A tryptophan on a helix near the target's C-terminus is the landmark of this site, beside a second helix that displays leucines and acidic residues. The target is a putative PIN-family toxin component of a bacterial toxin-antitoxin system, and the design is an 89-residue minibinder. Nothing here is measured: all structures and outcomes are computed predictions.

Target sequence: MKVVLDSNIYIAAFSSRGLCSSLFELCLDSTTILISEHIISEVSKNLIKKIKLPADKTNDIIIYLREQCIVKGYKKLSEKVCRDADDDNILALACDNRADYIITGDKDLLVLKKFDLIPIIDPREFWIIIKSKEGNSKNTMN

Starting binder: QRLYELPGASERERRRIVFRMFDLLVQFVETRSARAIAPDFIDTAAEVPGRSRAEAERLVRGAERARPRSADEFHRQLLAILRLRKRRR

A model of the two together, with the target as the first chain:
Amino acid sequence: MKVVLDSNIYIAAFSSRGLCSSLFELCLDSTTILISEHIISEVSKNLIKKIKLPADKTNDIIIYLREQCIVKGYKKLSEKVCRDADDDNILALACDNRADYIITGDKDLLVLKKFDLIPIIDPREFWIIIKSKEGNSKNTMN
Amino acid sequence: QRLYELPGASERERRRIVFRMFDLLVQFVETRSARAIAPDFIDTAAEVPGRSRAEAERLVRGAERARPRSADEFHRQLLAILRLRKRRR
Repeated sequence: MKVVLDSNIYIAAFSSRGLCSSLFELCLDSTTILISEHIISEVSKNLIKKIKLPADKTNDIIIYLREQCIVKGYKKLSEKVCRDADDDNILALACDNRADYIITGDKDLLVLKKFDLIPIIDPREFWIIIKSKEGNSKNTMN
Repeated sequence: QRLYELPGASERERRRIVFRMFDLLVQFVETRSARAIAPDFIDTAAEVPGRSRAEAERLVRGAERARPRSADEFHRQLLAILRLRKRRR
């Protein structure tokens, strides 16, 4: 299973937000996480500017993300879809790399429900999917 | 490298506890009630290696009485009671 996480999930996960950090841990265990250079840049910028992490700690986090996630390129969308161009980059990454889910808390993305047959879901919906897979596969959680 | 460690546990035990912590956090965000989630929290705390169910109940009831006001406050209680450590990188 391949997933794309919105940049804000990473930012929250590394700023002591337990829901997003435990979500990220779940994704490390049960999925292949696809990440782009655009997402990495957004995460780095916001960890420094909004969260006020030191640059050396931010660099350690970026190295970790590159090690644990699969860095992918993508073709930009031919037409604007979202009000925010950064959200279009999330859609393009997922579409071009055949992600199974886009996981986000962003209502502007969630309102689409899906893009190119790829469901756009929040962390609760993702947990329901993972619990459903546990019920269907006795070997996953034992 | 995983974000969470559970010292003295197998990878399977660690994984189960971390997933249960995520579920408890989702429930807390939805209900805003430590009381409503206490039974599931006790069950999870009782799965921590070397812990009796009676001890799990005492710890969780104490956490409930503290009346956590935010998901971050509840997350800190989860780390303490479940003996999880979040790695820094």

Mutations are always in the binder, and each variant is compared with its parent, the best design up to that point.

## Variant 1: R2K

R2K is predicted to be neutral for binding. The loop arginine rests against target E25 and L28, while lysine keeps the charge but reaches only E25. The L28 contact seems dispensable, and the parent stays.

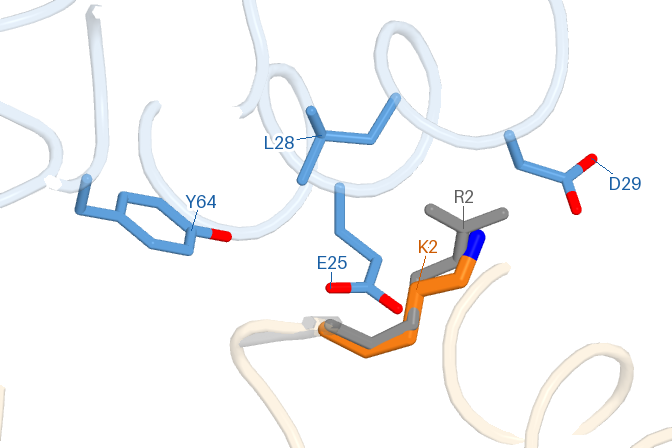
R2K, with the old side chain in gray, the new one in orange, and target residues including E25 and L28 in blue. Each close-up shows one of several predicted models, with close polar atoms joined by dashes; the discussion ignores those that don't recur across predictions.

## Variant 2: R16W and F22D

R16W with F22D yields a binder expected to grip the target far less firmly than the parent. In the binder's first helix, R16 makes no lasting target contact, whereas F22 nestles among target L19, S22, L23, L26, P123 and W127. The variant cannot be placed reliably on the target and is dropped. Burying a charge in that nonpolar pocket is the likely cause, although neither mutation is tested alone.

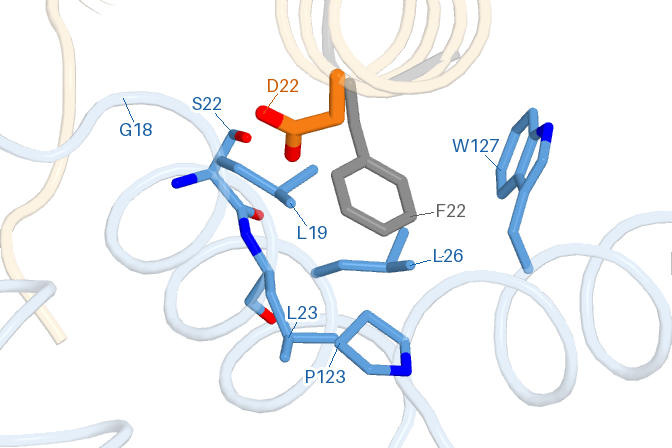
F22D, laid onto the parent's pose, among target L19, L23, L26 and W127.

## Variant 3: V29I and K86Q

With V29I and K86Q, the modelled binder is much looser than the parent. V29, in the first helix, only grazes target L19, and the loop residue K86 hydrogen-bonds to the backbone of target A13. No reliable bound structure emerges, so the contacts cannot show which mutation is responsible. Neither is kept.

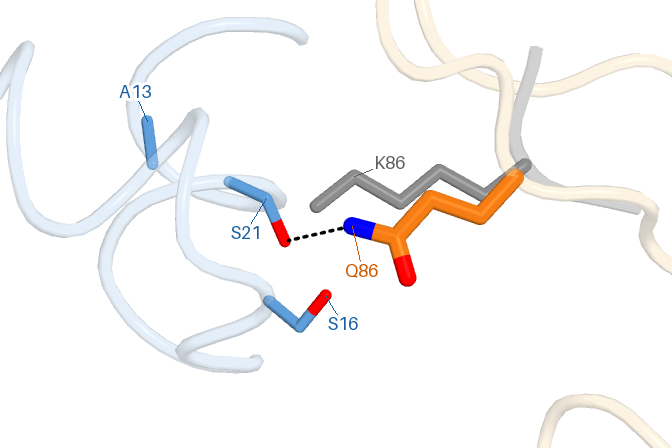
K86Q near target A13, S16 and S21.

## Variant 4: L3F

L3F sharply lowers predicted affinity. In the binder's N-terminal loop, leucine fits against target F14, S21, F24 and Y64. Phenylalanine keeps the backbone hydrogen bond to target E25 but trades Y64 for A13, and binder Y4 stops leaning on E25. The larger, flat ring probably unsettles the loop, and leucine stays.

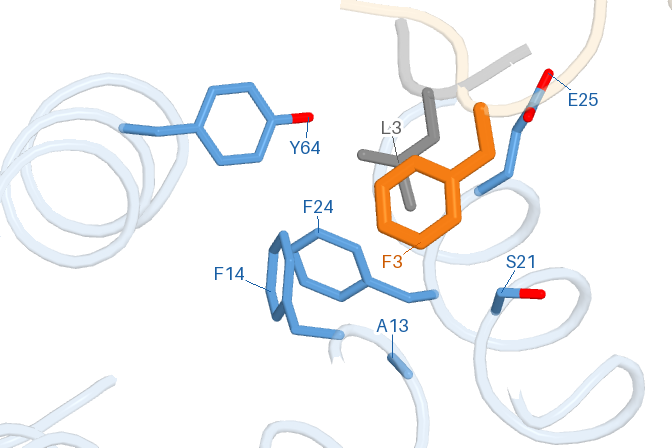
L3F among target A13, F14, F24 and Y64.

## Variant 5: F19I and V26I

F19I with V26I appears to impair modelled binding severely. In the first helix, F19 lies against target L26, D29 and W127, and isoleucine loses D29. Binder position 26 keeps target R124 and adds W127. Elsewhere, binder R2 gains a salt bridge to target D29, while binder Y4 loses target S22. Shorter reach at position 19 may be the cost, but this pair cannot establish that, and it is discarded.

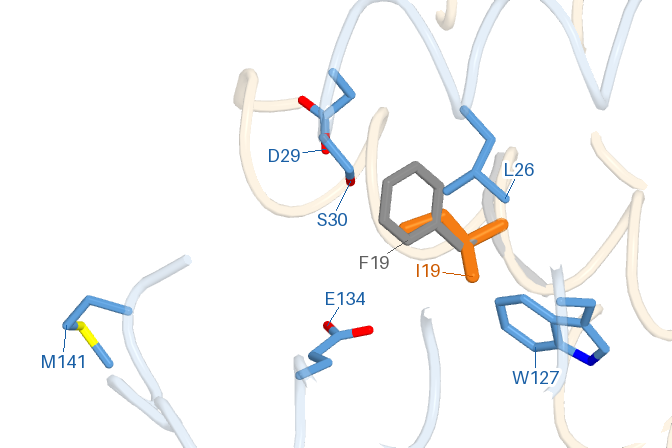
F19I beside target L26, D29 and W127.

## Variant 6: F19W and V26F

The F19W and V26F mutations compromise predicted affinity. Both rings reach further: binder W19 adds target I130 and E134 and hydrogen-bonds to D29, while binder F26 adds target L19, P123 and W127. However, binder F22 loses L19 and P123, and binder V18 loses target E25. The added bulk may compete with F22 for the same surface. The parent stays.

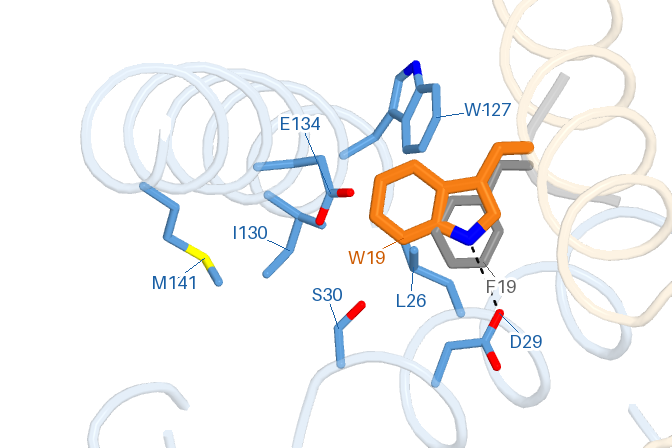
F19W with target L26, D29, W127, I130 and E134.

## Variant 7: R12K

R12K has essentially no predicted effect on binding. Neither side chain at this first-helix position holds a contact with the target, and the charge is conserved. The mutation is not adopted.

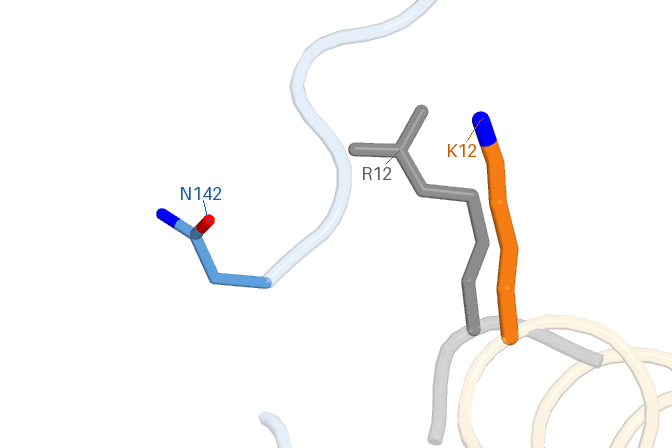
R12K with target N142.

## Variant 8: V26I

V26I alone yields a binder expected to grip the target more firmly than the parent. Valine touches target R124, and the slightly longer isoleucine also reaches target L19, plausibly filling a small nonpolar gap without the crowding suspected for phenylalanine. V26I is carried forward. This also points to F19I, alone or in combination, as the liability in variant 5.

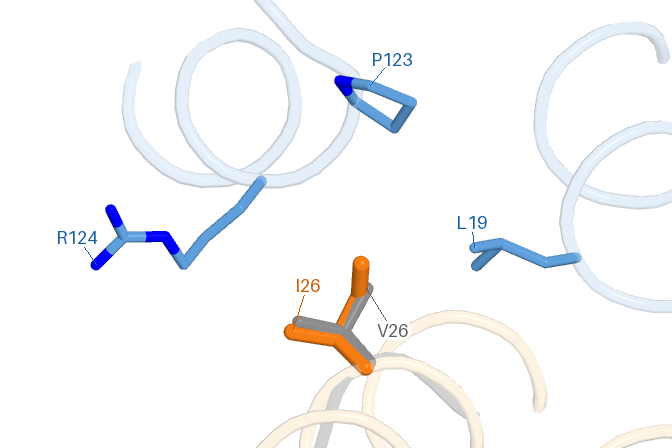
V26I beside target L19, P123 and R124.

## Variant 9: R89Q

With R89Q, the modelled binder is on par with the parent. The C-terminal arginine only brushes target K57 and Y64, whereas glutamine settles against target F14 and Y64. A polar amide may gain little from these aromatic neighbours, and the mutation is not kept.

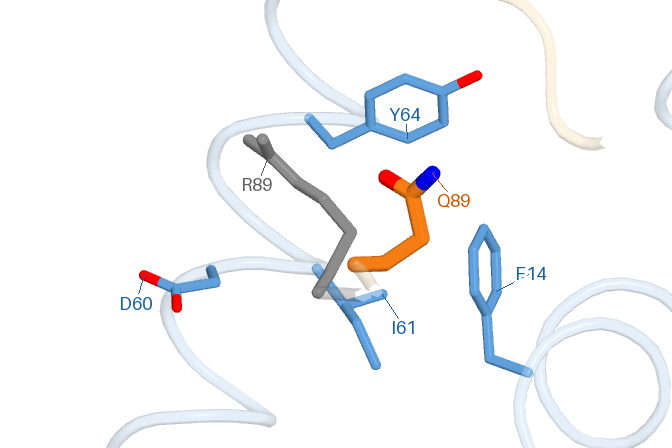
R89Q near target F14, I61 and Y64.

## Variant 10: R2A and R89V

Together, R2A and R89V raise predicted affinity. Alanine gives up the arginine's packing against target E25 and L28, only skimming E25 and Y64, while binder Y4 gains a backbone hydrogen bond to E25. At the other terminus, valine sits against target F14, I61 and Y64, a hydrophobic patch that suits its chemistry. The gain could come from either end or both. Both mutations join V26I in the parent.

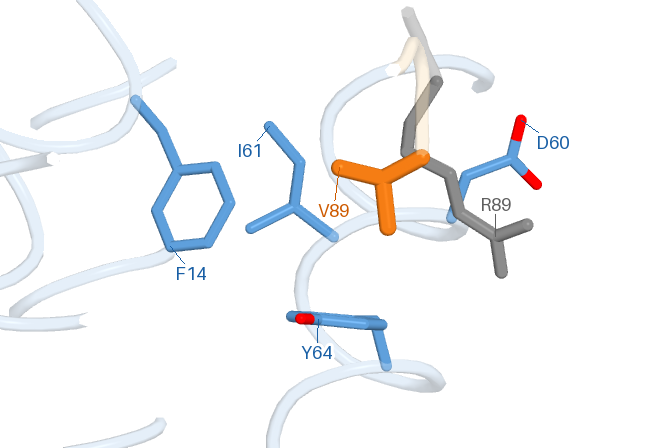
R89V with target F14, I61 and Y64.

## Variant 11: L25A

L25A appears to impair computed binding greatly. This first-helix leucine covers target G18 and L19, whereas alanine hardly reaches L19. Binder L3 also loses target F14 and Y64, and binder F22 loses target P123. New polar links, from binder D23 to target K131 and from binder H75 to target G18 and S22, do not compensate. Leucine probably helps seat the whole helix, and it stays.

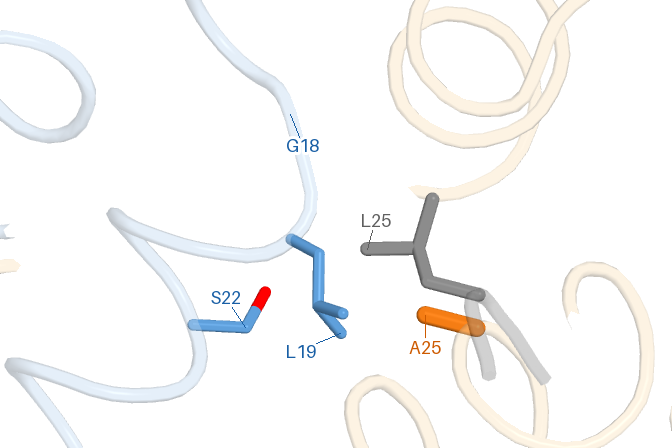
L25A opposite target G18, L19 and S22.

## Variant 12: Q1Y and F19W

The Q1Y and F19W mutations heavily compromise predicted affinity. Binder Q1 makes backbone hydrogen bonds to target Y64 and Q68, and tyrosine retains only the first. Binder W19 again adds target I130 and E134 and a hydrogen bond to D29. Both variants containing F19W fare poorly despite its wider reach, but neither isolates it. The pair is dropped.

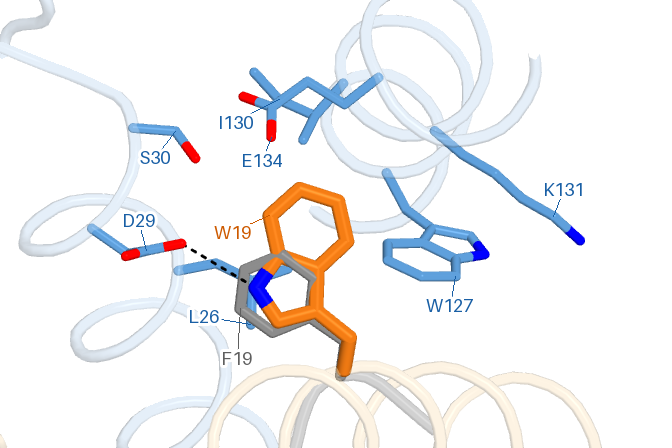
F19W among target L26, D29, W127, I130 and E134.

## Variant 13: Q1K

Q1K is predicted to be neither favorable nor unfavorable. Lysine preserves the bonds to target Y64 and Q68, as is reasonable for contacts made through the backbone. The parent keeps glutamine.

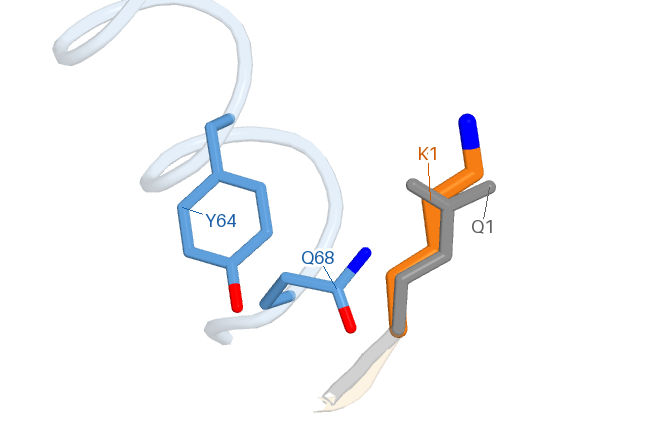
Q1K beside target Y64 and Q68.

## Variant 14: F22M

F22M yields a binder expected to hold the target far less firmly than the parent. Methionine keeps target S22, L23 and W127 but loses L19, L26 and P123. Other contacts shift too: binder L3 loses target Y64, and binder F19 trades target L26 for E134. Hydrophobicity alone seems insufficient, probably because a slim, flexible chain cannot fill the pocket as the ring does. Phenylalanine stays.

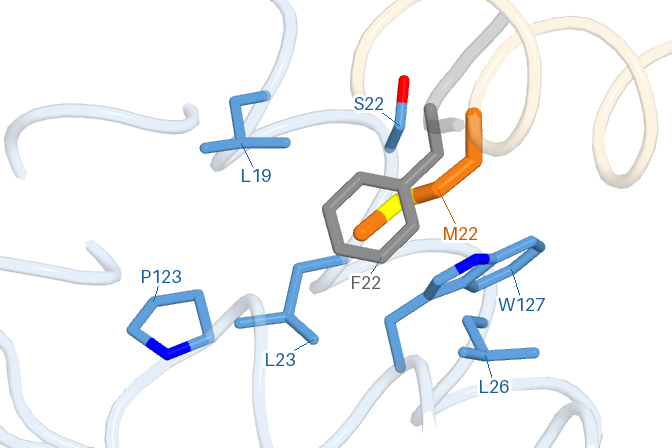
F22M among target L19, S22, L23, L26, P123 and W127.

## Variant 15: A2T

With A2T, the modelled binder is about as tight as the parent. Threonine rests on target E25, which alanine only skims, but brings no clear benefit and is not adopted. Like R2K, this suggests a tolerant position.

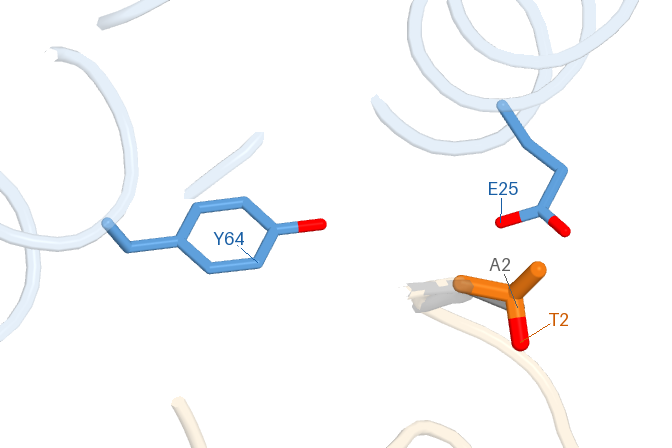
A2T near target E25 and Y64.

## Variant 16: Q1F

Q1F lowers predicted affinity. The backbone bonds to target Y64 and Q68 persist, and binder K86 gains a hydrogen bond to the backbone of target S15, so the contacts do not explain the decline. Glutamine stays.

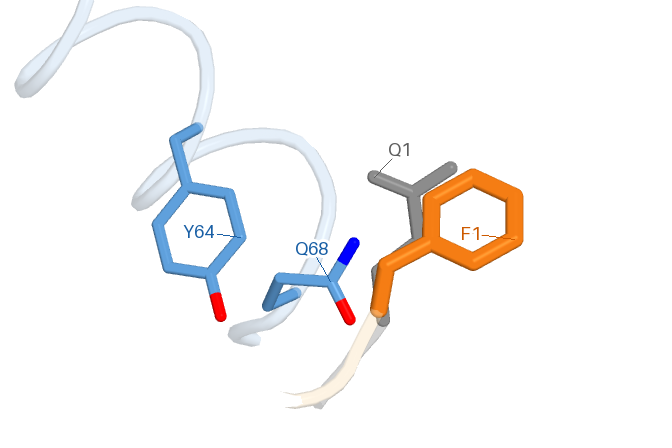
Q1F beside target Y64 and Q68.

## The final design

The best design is variant 10, which carries R2A, V26I and R89V and is predicted to bind far better than the starting binder.

Final binder: QALYELPGASERERRRIVFRMFDLLIQFVETRSARAIAPDFIDTAAEVPGRSRAEAERLVRGAERARPRSADEFHRQLLAILRLRKRRV

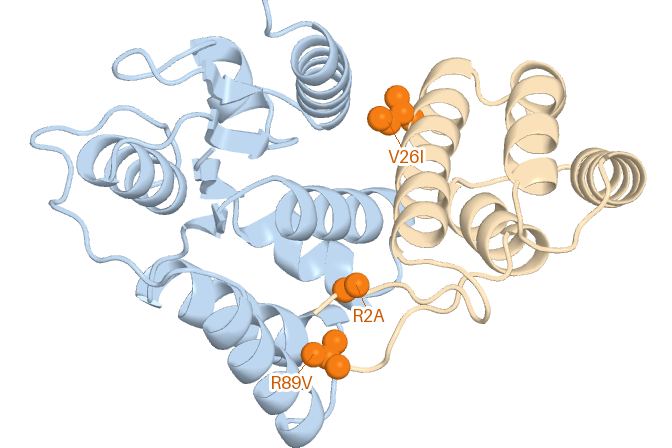
The final complex, with the target in pale blue, the binder in pale orange, and side chains that differ from the start as orange spheres.

## What this target wants

The predictions favor a binder helix with a closely fitted hydrophobic face. At its centre, F22 fills the pocket between the target's leucines and W127. Around it they favor phenylalanine at 19, leucine at 25 over target G18 and L19, and isoleucine at 26, which in the final model touches target R124 and W127. Salt bridges line the edge, from binder R14 to target E25, binder R15 to target D29 and E134, and binder E30 to target R124, though no variant tests them directly.

At the binder's termini, the predictions favor leucine at 3 and a flexible polar residue, glutamine or lysine, at 1. Alanine at 2 and valine at 89 are favorable as a pair, with the valine against target F14, I61 and Y64.

They disfavor giving up the ring at binder position 22, shrinking 25 to alanine, and placing phenylalanine at 1 or 3. Evidence from paired mutations also cautions against a charge at 22, replacing F19, a ring at 26, and V29I with K86Q. Added contacts are best sought where they leave the packing of binder L3, F22 and L25 intact.